Engineer: The target is a bacterial transcriptional repressor, or possibly one domain of it: MSQALQKFETFLQGTNSRITSQKKEIAELIFKTKDHFEVEDFIEIVRKKHKTISRATLYRTIKQLLDAGLIQKIRTREGKIFYEQSSSQKQHAHIICNQCGELYELKNKKMDEFIQTYCDEIDFKPEYQSLHIYGLCKKCK

The starting minibinder is: MSLYEKLSPRQRRVYEAFREMERRGLGRGDPRFEKIRELLEEAWREDEEDMADYALQKAEAYIDAWRRRQ

Analyst: Every structure and binding outcome here is a computed prediction, with nothing measured in the lab.

Engineer: Is the target predicted to be bound less tightly after Y54->Q in the binder?

Analyst: Yes, less tightly. Y54, in the binder's third helix, rests against the target's E40. With glutamine there, the model cannot place the binder reliably. Glutamine is smaller and more polar, so the loss of the ring's broad packing surface is a likely cause. The starting design remains the parent sequence.

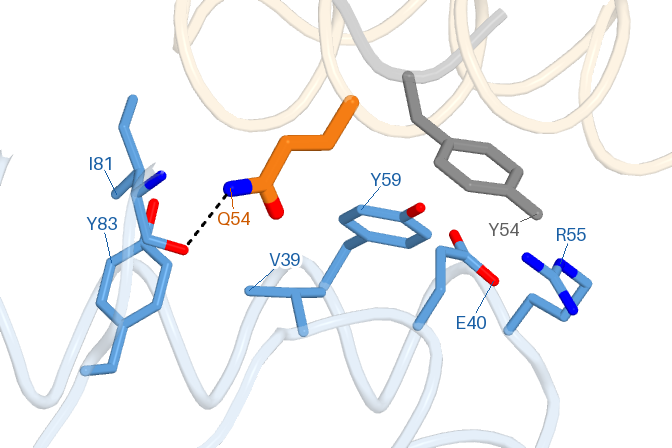
Y54->Q near the target's E40, R55 and Y59, with the old side chain in gray, the new one in orange and target residues in blue. Here and below, any dashes link polar atoms that lie close in one sampled model; the discussion ignores those that don't recur across predictions.

Engineer: Does E48->L do anything to predicted binding?

Analyst: Yes, it strengthens it. E48, in the loop between the binder's second and third helices, forms a salt bridge with the target's R60. Leucine gives that up and nestles against the target's A56, Y59 and R60. Meanwhile, the binder's E42 trades its salt bridge with the target's R55 for contact with A56, and the binder's K35 comes close to R55, a like charge. Covering nonpolar surface appears to be worth more than the lost charge pairs. This mutant becomes the parent sequence.

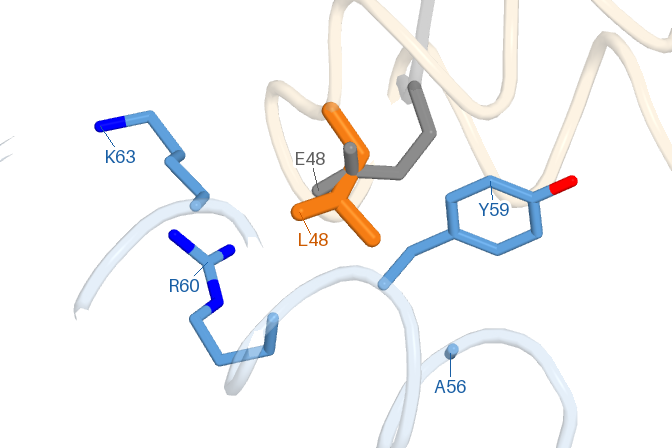
E48->L with the target's A56, Y59, R60 and K63.

Engineer: Is the K35->R + L39->I mutant predicted to bind worse than the parent sequence?

Analyst: No, better. Both positions lie in the binder's second helix. Arginine at 35 leaves a positive charge near the target's R55, just as lysine does. L39 only grazes R55, whereas isoleucine sits firmly against it. That closer fit is a plausible explanation, but the replacements arrive together, so neither can take the credit alone. Both are carried forward.

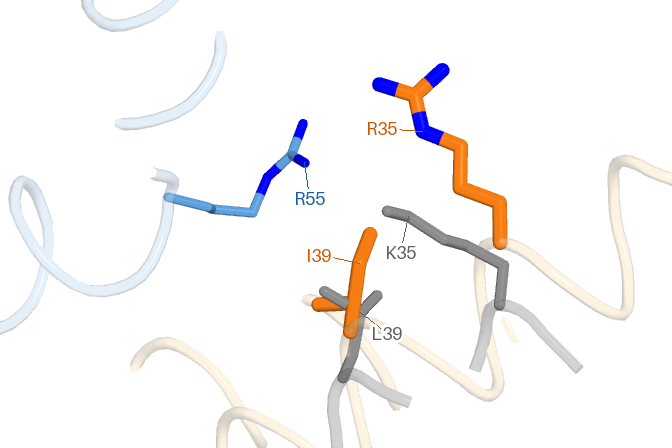
K35->R + L39->I beside the target's R55.

Engineer: Should we expect a looser hold on the target after M51->K + D53->E?

Analyst: Yes, the predicted hold is far looser. In the binder's third helix, M51 lies across the target's R55, A56 and Y59, while D53 pairs with the target's R75. The mutant has no dependable docked position. Lysine would put a positive charge on a partly nonpolar patch beside an arginine, which seems the likelier problem, although the longer acid at 53 may contribute. Neither replacement is kept.

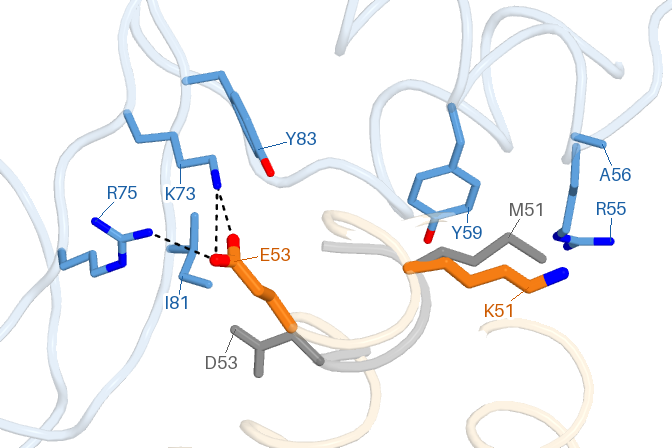
M51->K + D53->E with the target's R55, A56, Y59 and R75.

Engineer: Does R35->Y + I39->Q + E46->V change binding in the model?

Analyst: Yes, it weakens it greatly. All three are in the binder's second helix. In the parent sequence, R35 is near the target's R55, I39 leans on that same residue, and E46 holds the target's R60 through a salt bridge and a backbone hydrogen bond. The mutant's placement is too uncertain to read new contacts. Valine cannot form the salt bridge and glutamine makes position 39 polar, but the blame cannot be divided. The parent sequence stands.

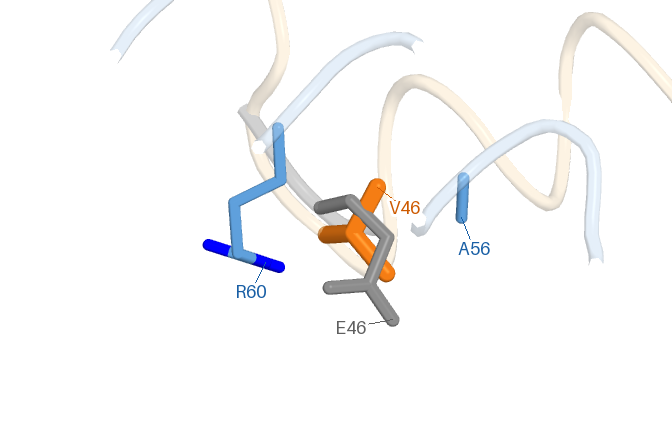
E46->V beside the target's A56 and R60.

Engineer: Is E38->R + Q57->K + A61->D a worse predicted binder than the parent sequence?

Analyst: No, they're comparable. Position 38 in the binder's second helix and position 61 in its third make no consistent contact with the target, before or after. Q57, also in the third helix, brushes the target's G79 and K80, and lysine makes no lasting contact in this mutant. These charge changes probably matter little because they fall outside the main interface. They are not adopted.

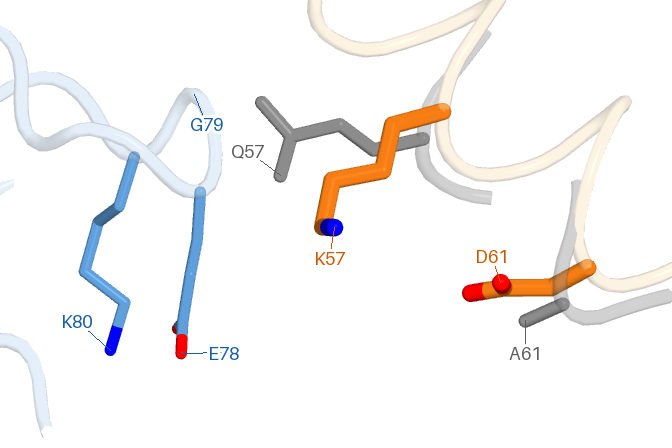
Q57->K + A61->D near the target's E78, G79 and K80.

Engineer: Will the target be bound less tightly after E16->R + Q57->K, according to the prediction?

Analyst: No, about equally tightly. Position 16, in the binder's first helix, stays clear of the target. This time K57 donates a hydrogen bond to the backbone of the target's G79, but it also approaches the target's positive R75, and the binder's D53 loses its salt bridge to that arginine. The gain and the losses may cancel. The parent sequence is unchanged.

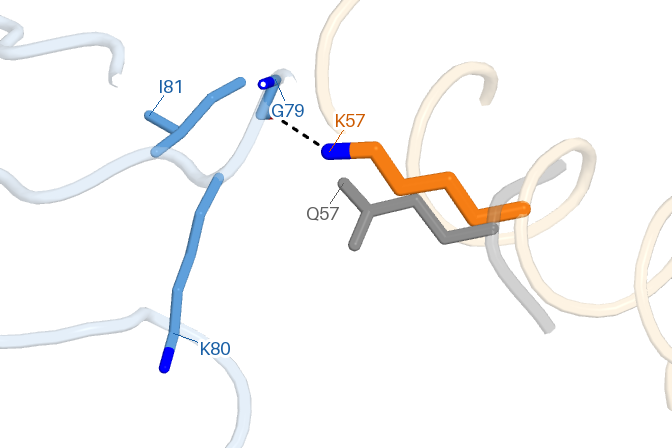
Q57->K with the target's G79, K80 and I81.

Engineer: Does L48->I + M51->F have any effect on computed binding?

Analyst: Yes, it weakens it. Isoleucine in the binder's loop still meets the target's Y59 and R60 but misses A56, while F51 touches the same target residues as methionine. The binder's Y54 gains a hydrogen bond to the target's R55, yet I39 loses its packing there and E46 loses its backbone hydrogen bond to R60. Both replacements are hydrophobic, so shape seems to be the issue: earlier branching at 48 or a rigid ring at 51 may shift the fit. Both are discarded.

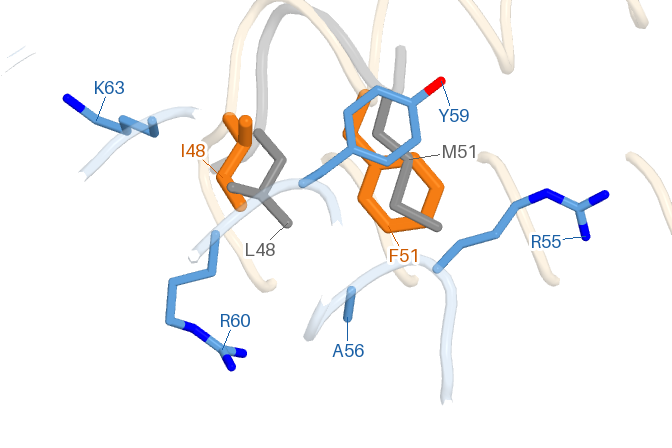
L48->I + M51->F against the target's R55, A56, Y59 and R60.

Engineer: Is the R35->Q + Y54->I mutant expected to bind worse than the parent sequence?

Analyst: No, they come out about level. Glutamine removes the like charge near the target's R55 and makes only slight contact with it. I54 retains the packing against the target's E40 and also reaches Y59, while the binder's K58 gains packing and a salt bridge with E40. This suggests that position 54 can manage without a ring if it stays hydrophobic, though the change at 35 could be masking a cost. The parent sequence stays.

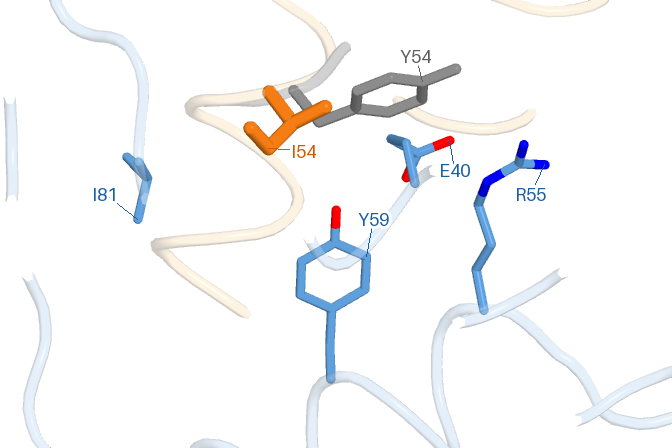
Y54->I with the target's E40, R55, Y59 and I81.

Engineer: Does the model have the target bound less tightly after R10->K + E42->M?

Analyst: Yes, much less tightly. Position 10, in the binder's first helix, has no regular contact with the target either way, and M42 touches the target's A56 just as E42 does. The binder's M51 loses its contact with A56. However, the binder's R35 and D53 gain salt bridges with the target's E40 and K73 respectively, and its Q57 settles against G79. These contacts don't explain so large a drop. The pair is dropped.

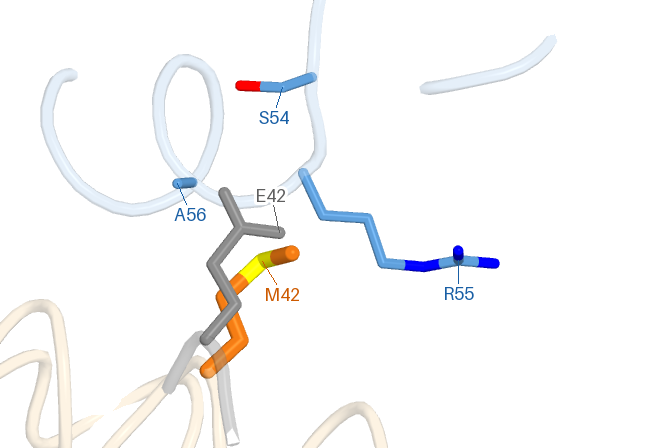
E42->M beside the target's S54, R55 and A56.

Engineer: Does Y54->R make any difference to predicted binding?

Analyst: Yes, it weakens it. Arginine might seem a natural partner for the target's E40, but no salt bridge appears. It only skims the target's E40 and Y59, and the binder's I39 loses its packing against R55. Taken with the glutamine and isoleucine mutants, this suggests that position 54 serves mainly as nonpolar bulk, even beside an acid. Tyrosine stays.

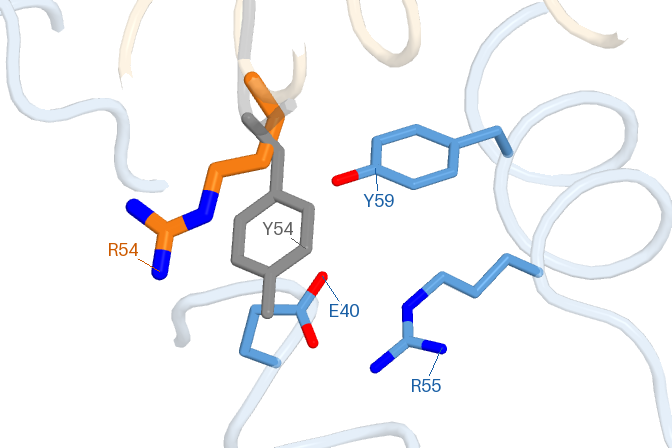
Y54->R with the target's E40, R55 and Y59.

Engineer: Is I39->W + L48->V worse than the parent sequence in predicted binding?

Analyst: Yes, worse. Despite its size, tryptophan makes only glancing contact with the target's R55. Valine, like isoleucine at 48, keeps the target's Y59 and R60 but falls short of A56. The binder's E42 also leaves A56 and returns to its salt bridge with R55, while the binder's D53 pairs with the target's K73 and Q57 meets K80. The new contacts apparently don't make up for the poorer packing, though the two replacements cannot be separated. Neither goes forward.

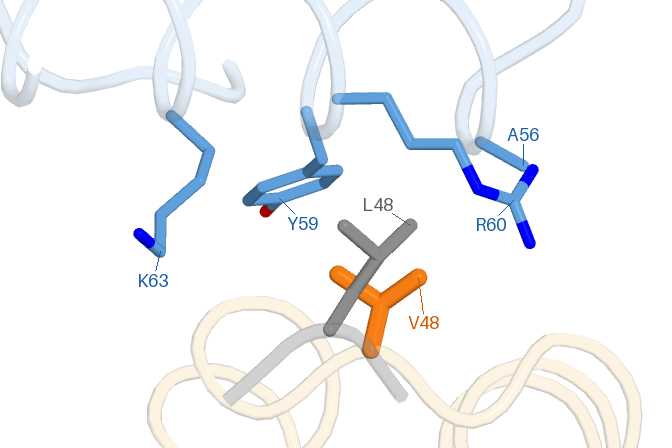
L48->V with the target's A56, Y59, R60 and K63.

Engineer: Is a weaker grip on the target predicted after Q11->L + Q57->K + K58->E?

Analyst: No, a tighter one. Position 11 in the binder's first helix and position 58 in its third have no persistent target contact, before or after. K57 again hydrogen-bonds to the backbone of the target's G79 and sits near R75, but now the binder's D53 keeps its salt bridge. Both earlier mutants containing Q57->K leave predicted binding level, so lysine alone is not an established cause, and the contacts explain the gain only in part. All three replacements enter the parent sequence.

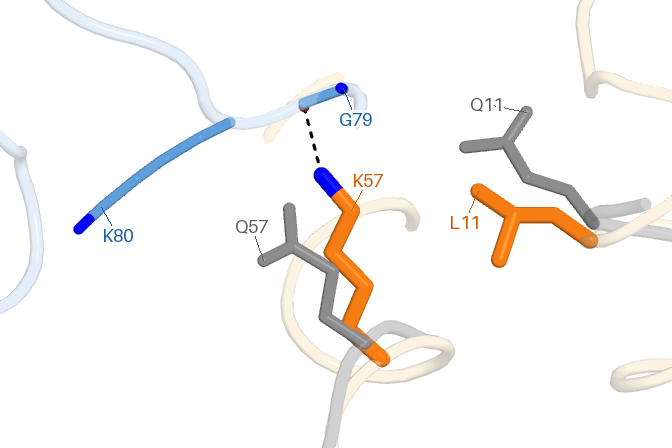
Q11->L + Q57->K, shown with the target's G79 and K80.

Engineer: Does D50->Y do anything to modelled binding?

Analyst: Yes, it weakens it severely. D50, in the binder's third helix, tucks against the target's Y59, forms a salt bridge with K73 and hydrogen-bonds to Y83. With tyrosine, the model finds no trustworthy arrangement of the complex. A large neutral ring cannot supply the charge pair and probably crowds a site suited to a small acid. Aspartate is retained.

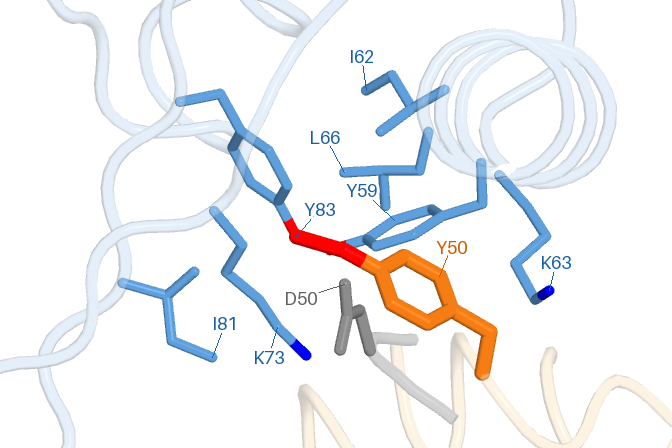
D50->Y among the target's Y59, K73, I81 and Y83.

Engineer: Is the M51->Q mutant predicted to be a poorer binder than the parent sequence?

Analyst: Yes, far poorer. Glutamine still touches the target's R55 and Y59 but loses A56, and the binder's Y54 loses the contact it has with R55 in the parent sequence. Glutamine is close to methionine in size, so its polar amide is the likely problem on this patch. That also fits the earlier mutant with lysine here. Methionine stays.

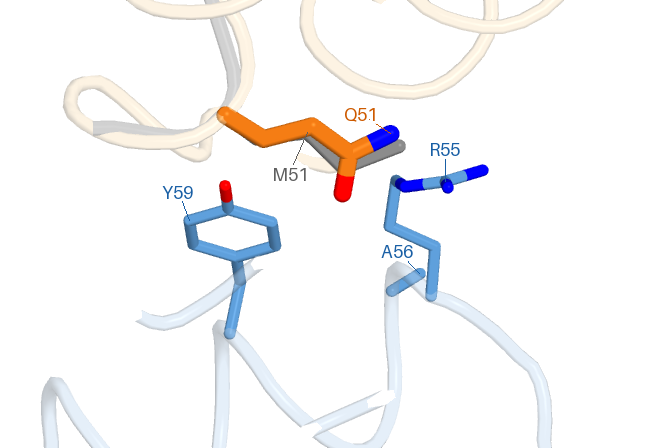
M51->Q against the target's R55, A56 and Y59.

Engineer: Will predicted binding be less tight after I39->A + D50->E?

Analyst: Yes, by a wide margin. Alanine no longer reaches the target's R55. E50 preserves aspartate's contacts with the target's Y59, K73 and Y83, and adds packing against Y83. The binder's R35 and K57 also move away from the target's like-charged R55 and R75. The lost packing at 39 is the most visible damage, but the longer acid could also be nudging the binder out of position. The parent sequence is kept.

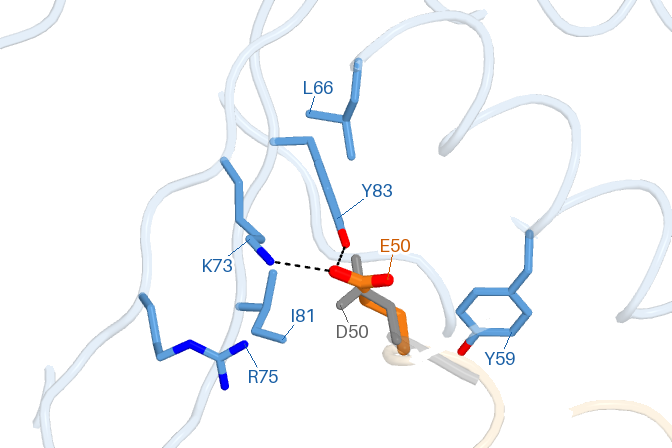
D50->E with the target's Y59, K73, R75 and Y83.

Engineer: Does L48->F alter predicted binding at all?

Analyst: Yes, it weakens it sharply. Leucine fits against the target's A56, Y59 and R60, whereas phenylalanine leaves the model unable to dock the binder with any certainty. The ring is probably too bulky for this spot. With isoleucine and valine both missing A56, the site seems to favor leucine's particular reach and shape. The replacement is not kept.

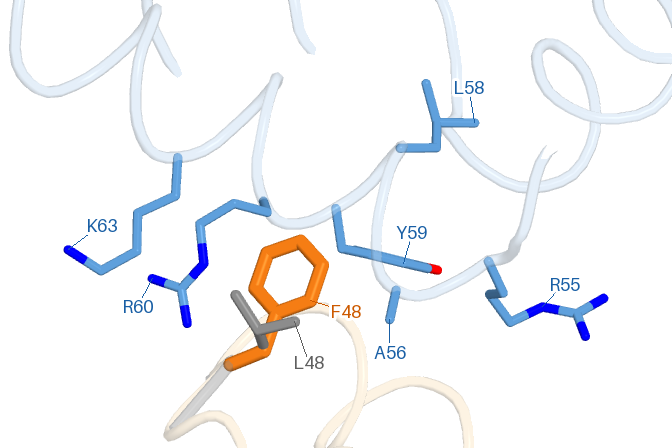
L48->F, laid onto the parent sequence's pose, with the target's A56, Y59, R60 and K63.

Engineer: Which design is best overall?

Analyst: The one carrying Q11->L + K35->R + L39->I + E48->L + Q57->K + K58->E. It is predicted to bind far better than the starting design, and its interface is modelled with confidence. Its sequence is: MSLYEKLSPRLRRVYEAFREMERRGLGRGDPRFERIREILEEAWREDLEDMADYALKEAEAYIDAWRRRQ

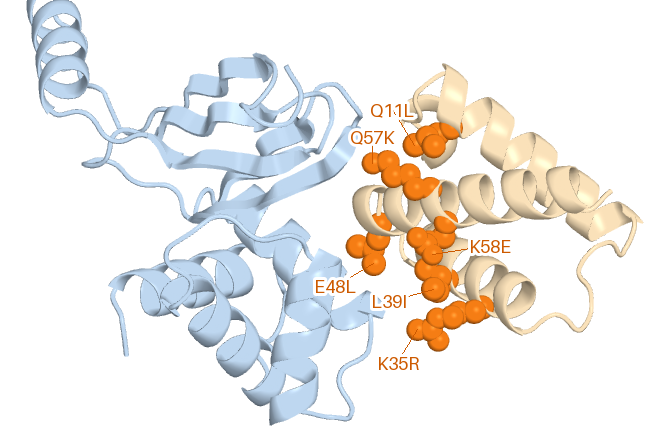
The whole final complex, with the target pale blue, the binder pale orange and side chains that differ from the start as orange spheres.

Engineer: So what does this target want from a binder?

Analyst: The predictions favor well-fitted hydrophobic side chains over the target's helical patch of R55, A56, Y59 and R60. On the binder, that means leucine at 48, methionine at 51, isoleucine at 39, and tyrosine or perhaps isoleucine at 54, beside the target's E40.

Around that patch, they favor keeping the binder's acids: D50 for the target's K73 and Y83, E46 for R60, and D53 for R75, although the last two are only changed alongside other replacements. Lysine at binder position 57 can reach the target's G79 backbone, with uncertain benefit.

The predictions argue against polar or positive side chains at binder positions 51 and 54, and against aromatic rings at 48 and 50. Less directly, they disfavor isoleucine or valine at 48 and a much smaller or larger residue at 39. Even on this positively charged surface, an extra salt bridge appears to be a poor trade for close nonpolar packing.